Client: The target is a bacterial DUF47 domain-containing protein, possibly just one domain of it. Its sequence is: MEEKSTEKISQVISSTAQKIGETLSQLAQKIGKETGKLARIASLKAEIFKLQNDKKSKLEELGEKLLKLYKENALAVVNMESFKDTIDSILSLEKEIEAKNVEIKKIQEEEKMTDEEISQIPMG

The starting design is a 63-residue minibinder: SSLAEIFIEAVEAVIRRLRRRLKSASGEEQAEIAEDIALLRRLLRLFRRLRDGGEDEEEIIIE

Computed backbone of the complex, before any changes:
């Protein structure tokens, strides 16, 4: 009887410890998931910032080509091939930026965040 | 973006960069930058008219 009472107490302690562990794991996962989404938005903002700077550099490159040709009175004799690589890079960067903005918007809707809350997330 | 809009953005990007350089420029460099900005503004007007007129973007470049 005393041995059976000790066994029951040990089983209750073990079962309680398992339930606490499971509860803590579920809480940690939920907290980690929410933190992960904020971290993803911060990362996407950093990626967008880099892509926007890359796009700015390509736009400046294109504009310098246009200015040079205009100064040389040669703009009318060039065709699209002389601009193709730079224009393709700009279009590709625009597509990447839009895809990342769409992902931010999707997370915002899933988490029911306001535009203000999104704007407050630092790049990271 | 249309081709005309891309060219507008490209011209605007160079104007912004040149305006920043103008703030720290002196003498002859100021005059050169101002002339480049004036030329770029002529291009900007051209591309804005082409955007608003609805002409084929390929015809703008091919002559």
């Amino acid at each position: 009887m005393e041995e059976k009472s000790t066994e029951k107490i040990s089983q209750v302690i073990s079962s309680t410890a398992q339930k606490i562990g499971e509860t803590l794991s579920q809480l940690a996962q939920k907290i980690g998931k929410e933190t992960g989404k904020l971290a993803r938005i911060a990362s996407l903002k950093a990626e967008i910032f880099k892509l926007q700077n890359d796009k700015k550099s390509k736009l400046e490159e294109l504009g310098e080509k246009l200015l040079k040709l205009y100064k040389e009175n040669a703009l009318a004799v060039v065709n699209m091939e002389s601009f193709k690589d730079t224009i393709d890079s700009i279009l590709s960067l625009e597509k990447e930026i839009e895809a990342k903005n769409v992902e931010i918007k999707k997370i915002q809707e899933e988490e029911k965040m306001t535009d203000e809350e999104i704007s407050q997330i630092p790049m990271g | 973006s249309s081709l005309a809009e891309i060219f507008i953005e490209a011209v605007e990007a160079v104007i912004r960069r040149l305006r920043r350089r103008l703030k720290s420029a002196s003498g002859e460099e100021q005059a050169e930058i101002a002339e480049d900005i004036a030329l770029l503004r002529r291009l900007l007007r051209l591309f804005r008219r082409l955007r608003d007129g609805g002409e084929d973007e390929e015809e703008i470049i091919i002559e």

What is the site like?

Consultant: It is a helical surface where the target's hydrophobic Leu59, Leu62, Leu66, Leu67, Met80, Phe83, Ile87 and Leu91 lie alongside charged residues such as Glu60, Glu64 and Lys71. The binder lays two helices against it. Every structure and outcome here is computed by a predictive model, and none is measured.

Client: The first trial is F7Q/E9Y/R42P. What do those residues touch, and what happens?

Consultant: The binder's Phe7 rests against the target's Leu62, Leu66, Phe83 and Ile87. Its Glu9 touches target Leu59 near the like-charged Glu94, and its Arg42 grazes target Tyr70. The variant comes out far behind in the prediction, with no reliable placement on the target. Glutamine probably suits the hydrophobic patch badly, and proline may disrupt the second helix, but their effects cannot be separated. The starting design remains the baseline, the best so far.

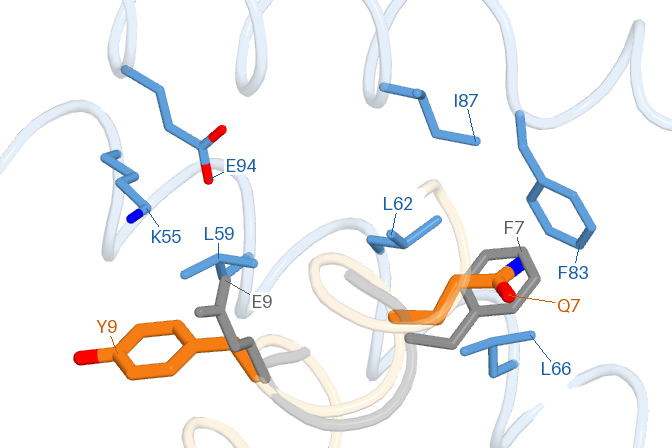
E9Y and F7Q near target Leu59, Leu62, Leu66 and Phe83, with old side chains gray, new ones orange and target residues blue. Dashes in these pictures mark polar contacts in a single prediction; the text follows the consensus of the predictions, so the two can differ.

Client: What about R42L/I61L?

Consultant: The binder's Arg42 only brushes target Tyr70, and its Ile61 has no consistent partner. Predicted binding is reduced. Leu42 still brushes Tyr70, while Leu61 skims the target's Leu75, Ala76 and Val77. The first helix gains some contact, but binder Leu39 loses its hold on target Leu67 and Lys71, so the second helix may sit less well.

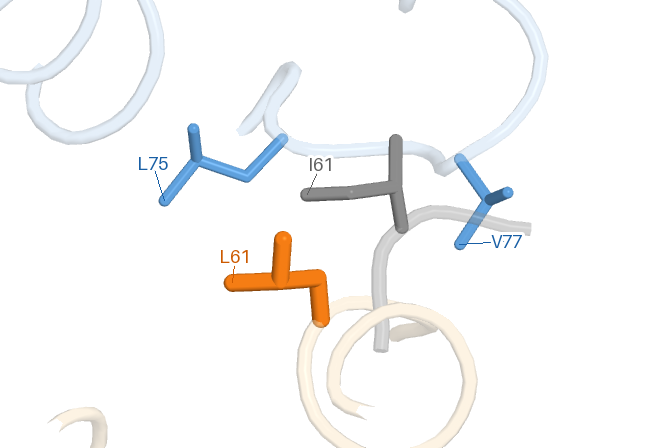
I61L beside target Leu75 and Val77.

Client: How does E9V/V11F/L40Y fare?

Consultant: The binder's Glu9 lies on target Leu59, its Val11 just reaches target Leu66, and its Leu40 sits against target Leu67. This is a much poorer predicted binder, and no dependable complex emerges. The new aromatic rings may be too bulky for the space between the helices, although no mutation is isolated.

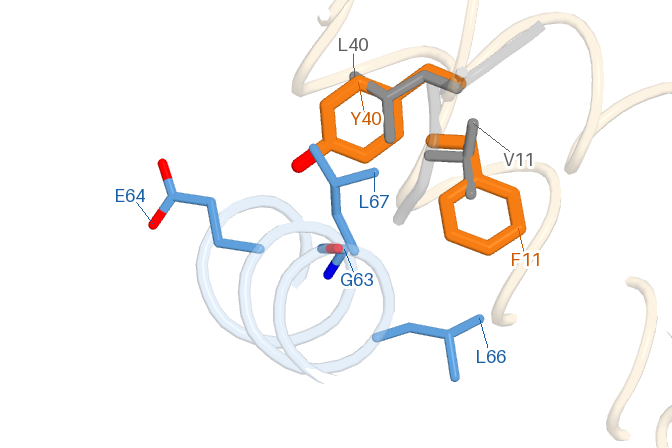
L40Y and V11F with target Gly63, Glu64, Leu66 and Leu67.

Client: And I6L/D36N/I61R?

Consultant: Binder Ile6 contacts target Leu91. Binder Asp36 touches target Leu67 and forms a salt bridge to Lys71, while binder Ile61 stays clear. Predicted binding is essentially unchanged, so the baseline stands. Leu6 shifts to the target's Leu62, Ile87 and Ile90, and binder Phe7 loses Ile87. Asn36 keeps Leu67 and hydrogen-bonds to Lys71, which may substitute for the salt bridge. Arg61 finds no partner. Opposing effects could also be cancelling.

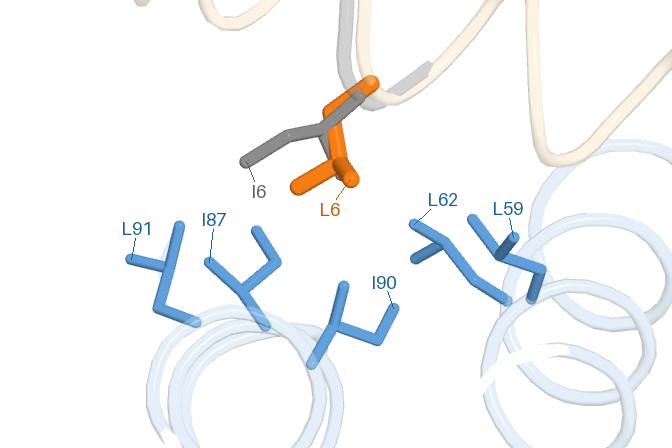
I6L among target Leu62, Ile87, Ile90 and Leu91.

Client: What does I62L do?

Consultant: The binder's Ile62, at the end of the second helix, makes no lasting contact with the target. The predicted effect is positive, and this becomes the baseline. The new leucine makes no lasting contact either. A salt bridge appears between binder Glu9 and target Lys55, but nothing at the mutated position explains the gain.

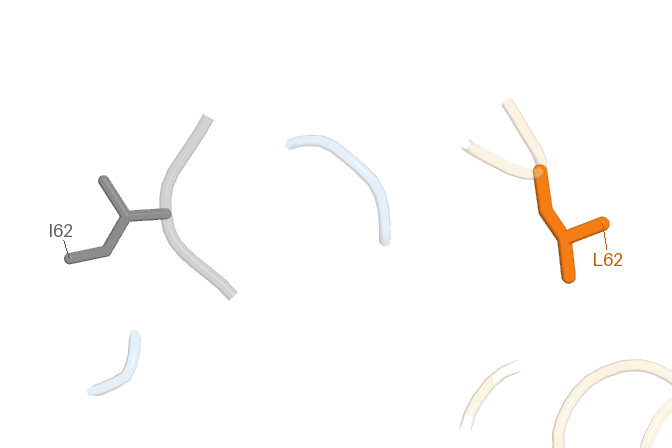
I62L, with no target residue near enough to be drawn.

Client: How about E9Y alone?

Consultant: Binder Glu9 now pairs with target Lys55, touches Leu59 and sits near Glu94. The variant comes out about level in the prediction and is not kept. Tyr9 retains Leu59 while shedding both the salt bridge and the like-charge neighbor, which may offset each other. This suggests that F7Q, R42P or both drive the first trial's result.

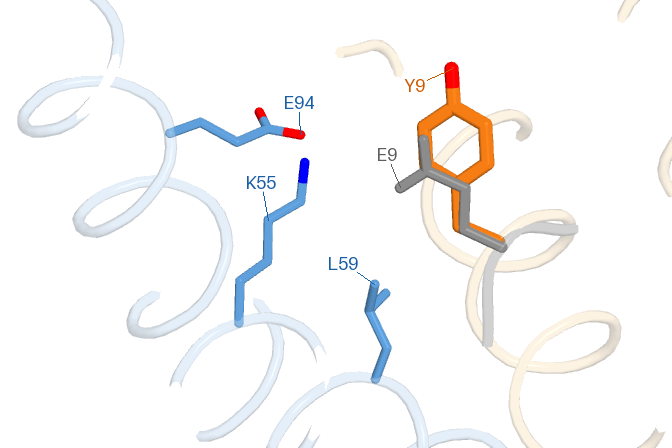
E9Y with target Lys55, Leu59 and Glu94.

Client: What happens with R17K/L18Y?

Consultant: On the binder's first helix, Arg17 lies against the target's Glu60 and Glu64, forming salt bridges with both, while Leu18 has no regular contact. Predicted binding is improved, and both mutations join the baseline. Lys17 touches Glu60 and keeps the Glu64 bridge, Tyr18 lightly meets target Glu64 and Leu67, and binder Glu9 loses its bridge to target Lys55. Tyrosine may extend the interface while lysine preserves the charge match, but neither can be credited alone.

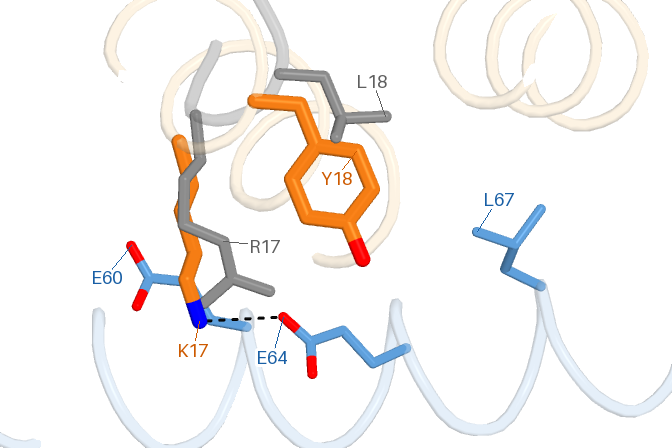
R17K and L18Y facing target Glu60, Glu64 and Leu67.

Client: What is the prediction for V14H/I61M?

Consultant: Binder Val14 nestles against the target's Glu60, Gly63 and Glu64, and binder Ile61 remains unengaged. The pair is predicted to destabilize the complex greatly. His14 still meets Gly63 and Glu64 and hydrogen-bonds to the Glu60 backbone. Met61 reaches target Ala76 and binder Phe7 gains target Met80, but binder Lys17 loses its salt bridge to Glu64. A compact valine plausibly fits over the glycine without disturbing that neighboring charge pair. Added contacts need not mean a better design.

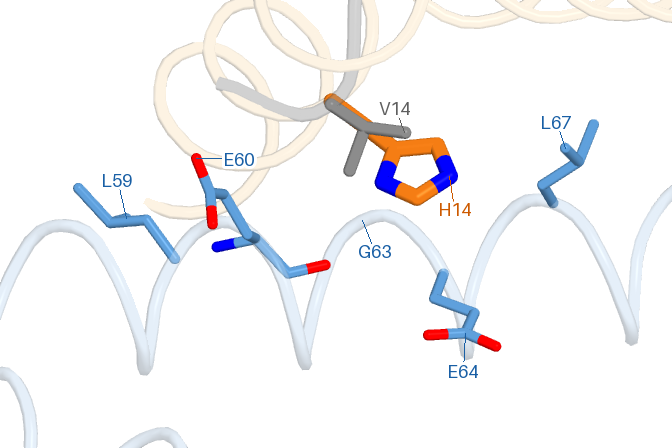
V14H against target Glu60, Gly63 and Glu64.

Client: And I6W/K17R?

Consultant: Binder Ile6 leans on target Leu91, and binder Lys17 engages target Glu60 and Glu64. Predicted binding is sharply reduced, with no trustworthy bound arrangement. Since earlier baselines accommodate Arg17, the likelier cause is tryptophan crowding the hydrophobic patch, though the two change together.

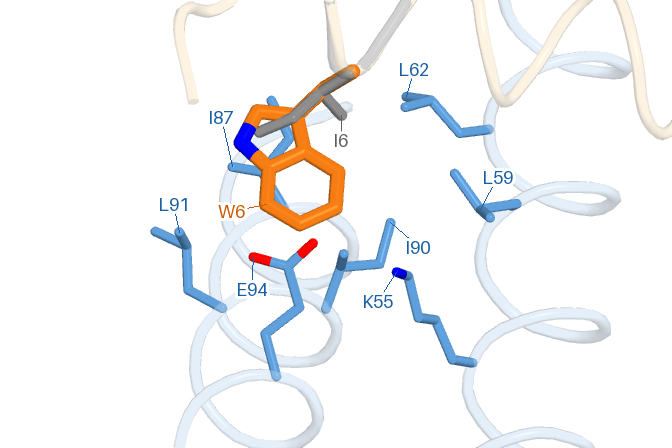
I6W amid target Leu59, Leu62, Ile87, Ile90 and Leu91.

Client: How does A10V/R20E/F47N compare?

Consultant: Binder Ala10 sits against target Leu59 and Leu62. Binder Arg20 forms a salt bridge with target Glu60 near the like-charged Lys56, and binder Phe47 covers target Leu66. The predicted effect is strongly negative, and the binder's position becomes uncertain. Each mutation could contribute: valine may crowd a tight spot, glutamate may repel Glu60, and asparagine gives up hydrophobic surface.

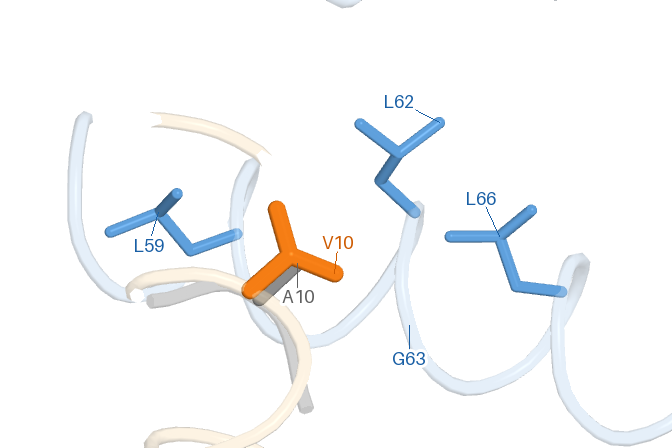
A10V with target Leu59, Leu62, Gly63 and Leu66.

Client: What about E9M/G53A/I61R?

Consultant: Binder Glu9 rests on target Leu59, close to Glu94, while the binder's Gly53 and Ile61 have no stable contacts. The variant comes out ahead in the prediction and becomes the baseline. Met9 keeps Leu59, binder Phe7 gains target Met80, and Ala53 and Arg61 stay off the target. Methionine may offer packing without charge repulsion, and alanine may steady the second helix. Since E9Y also removes the charge and is neutral, charge removal alone is probably not the explanation.

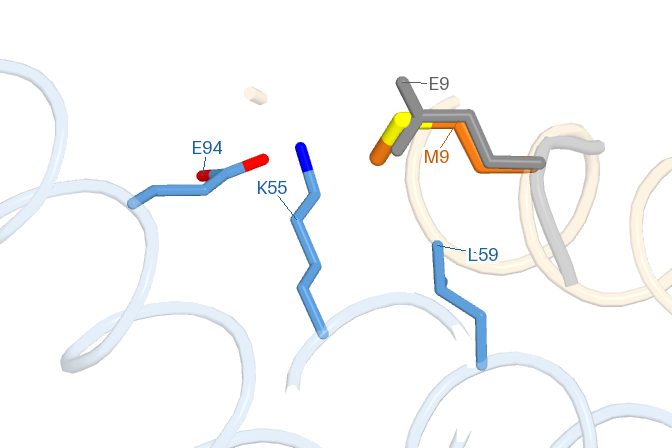
E9M near target Lys55, Leu59 and Glu94.

Client: What comes of L3P/I6L/E63S?

Consultant: The binder's Leu3 and Ile6 contact target Met80 and Leu91 respectively, and its terminal Glu63 is free of the target. This is a poorer predicted binder. Pro3 loses Met80, Leu6 only skims the hydrophobic patch, Ser63 stays free, and binder Phe7 loses target Phe83. The start of the first helix seems to loosen its grip.

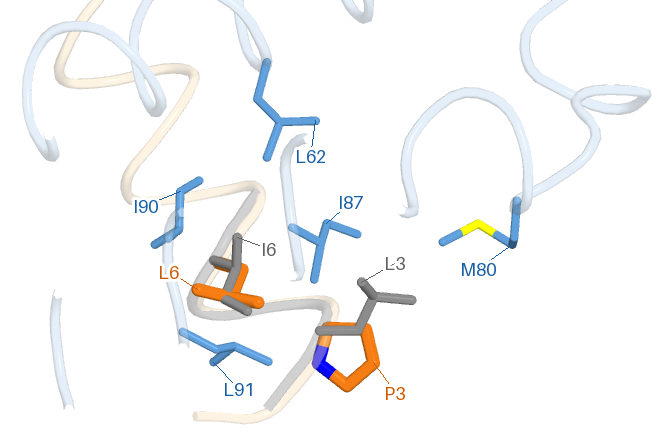
I6L and L3P with target Leu62, Met80, Ile87, Ile90 and Leu91.

Client: And I6L/A10G?

Consultant: Binder Ile6 meets target Leu91, and binder Ala10 meets target Leu59 and Leu62. The pair comes out behind in the prediction. Leu6 makes only glancing contacts, Gly10 hardly reaches target Leu59 and Gly63, and binder Phe7 again loses target Phe83. Glycine removes a packing methyl group and favors helices less, which may matter, but I6L could share the responsibility.

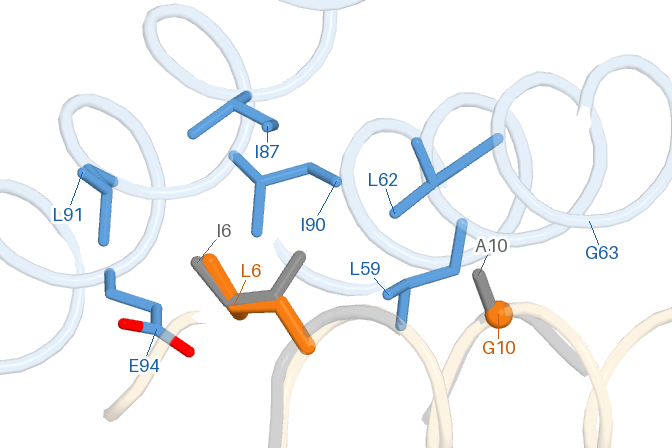
I6L and A10G near target Leu59, Leu62, Gly63 and Leu91.

Client: How does D52A/E57D turn out?

Consultant: The binder's Asp52 and Glu57 lie in the second helix, without sustained target contact. The predicted effect is roughly neutral, and the baseline stays. Neither replacement engages the target, which probably explains the tolerance, although binder Tyr18 settles onto target Leu67.

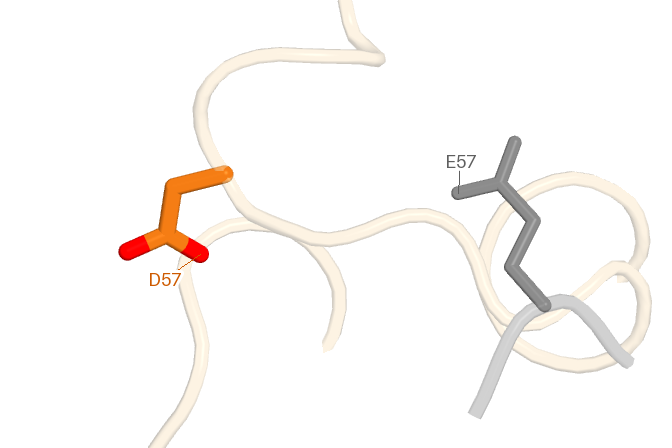
E57D, with no target residue within drawing range.

Client: What does V14Q/R42I give?

Consultant: Binder Val14 fits against target Glu60, Gly63 and Glu64. In this baseline, binder Arg42 both lies against target Tyr70 and hydrogen-bonds to it. The mutations are predicted to destabilize the complex. Gln14 loses Glu60, Ile42 keeps Tyr70 without the hydrogen bond, and binder Lys17 loses its Glu64 bridge. New contacts from the binder's Phe7 and Tyr18 to target Ile87 and Leu67 apparently do not compensate. The same bridge disappears with His14, suggesting that larger polar residues here disturb it, though neither is tried alone.

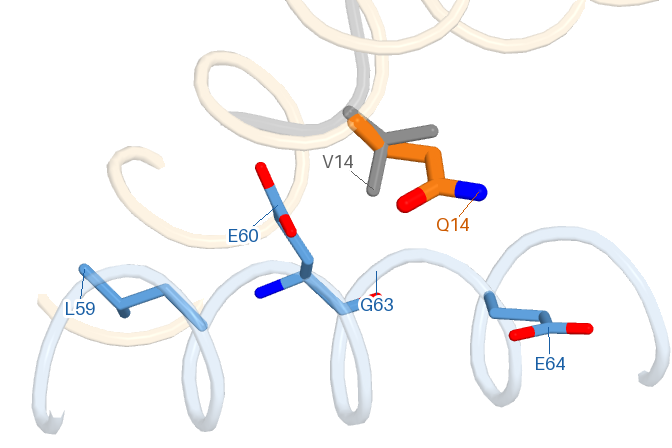
V14Q beside target Leu59, Glu60, Gly63 and Glu64.

Client: What about I6L by itself?

Consultant: Binder Ile6 rests on target Leu91. Predicted binding is reduced. Leu6 trades that contact for the target's Leu62, Ile87 and Ile90. The two side chains differ only in branching, so shape and the Leu91 contact probably matter. The level result for I6L/D36N/I61R shows that the cost may depend on the surrounding sequence.

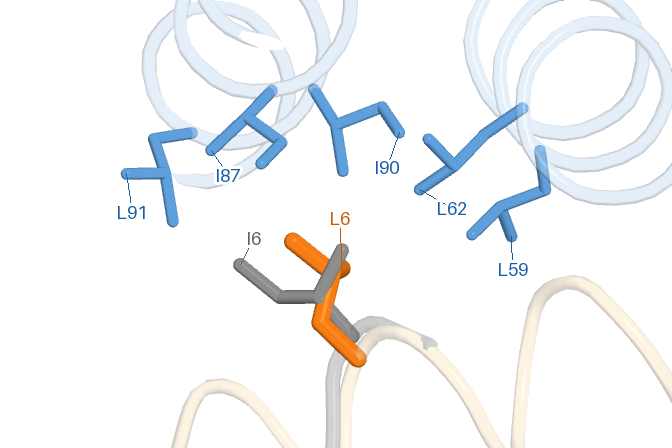
I6L with target Leu59, Leu62, Ile87, Ile90 and Leu91.

Client: And E63S by itself?

Consultant: Binder Glu63 ends the chain and has no persistent target contact. Predicted binding is about unchanged, and the mutation is not adopted. Ser63 is likewise unengaged, which points to the first-helix mutations as the cost in L3P/I6L/E63S.

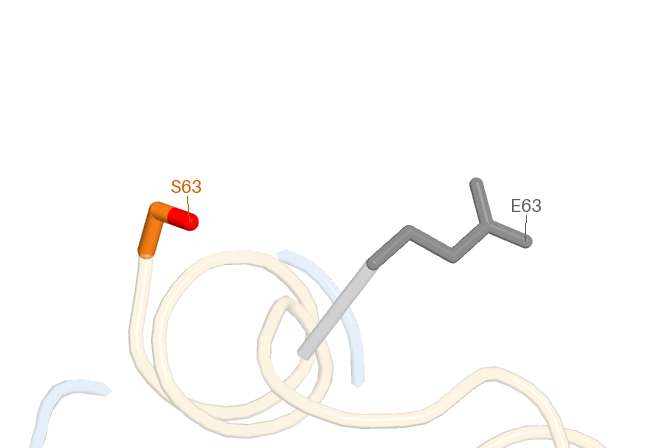
E63S, with no target residue close enough to show.

Client: Which design is best overall?

Consultant: The one carrying E9M/R17K/L18Y/G53A/I61R/I62L, a far better predicted binder than the start, with a confidently modelled interface. Its sequence is: SSLAEIFIMAVEAVIRKYRRRLKSASGEEQAEIAEDIALLRRLLRLFRRLRDAGEDEEEIRLE

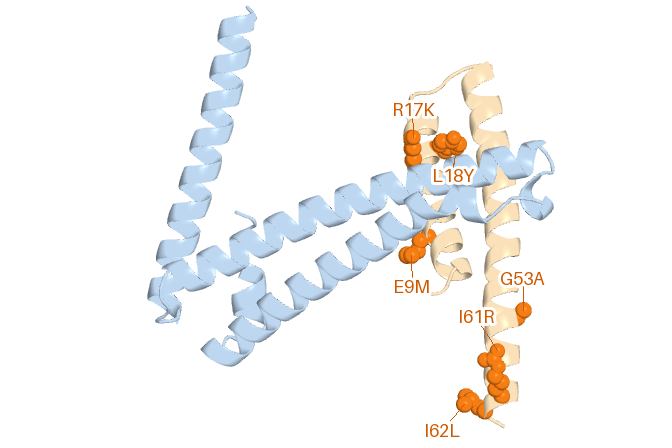
The whole final complex, with the target pale blue, the binder pale orange and side chains that differ from the start as orange spheres.

Client: So what does this target want from a binder?

Consultant: The predictions favor a closely fitted hydrophobic face on the first helix. Binder Leu3 covers target Met80, binder Ile6 meets target Leu91, and the aromatic binder Phe7 lies among target Leu62, Leu66, Met80 and Phe83. Small side chains suit the close approach, with the binder's Ala10 and Ala13 on target Leu59 and its Val14 over target Gly63. Binder position 9 is more permissive, with methionine on Leu59 in the best design.

Around that face, they favor complementary polar groups. The binder's positive Lys17 and Arg20 pair with target Glu64 and Glu60, and its Asp36 pairs with target Lys71. Its Tyr18 and Arg42 hydrogen-bond to target Glu64 and Tyr70. On the second helix, the binder's hydrophobic Leu39, Leu40, Leu43 and Phe47 cover the target's Leu66, Leu67 and Tyr70.

They disfavor leucine at binder position 6. With less certainty, because the mutations come in groups, they also disfavor added bulk at positions 6, 10, 11, 14 and 40, polar replacements for either interface phenylalanine, a negative charge facing target Glu60, and proline or glycine in the contacting helices.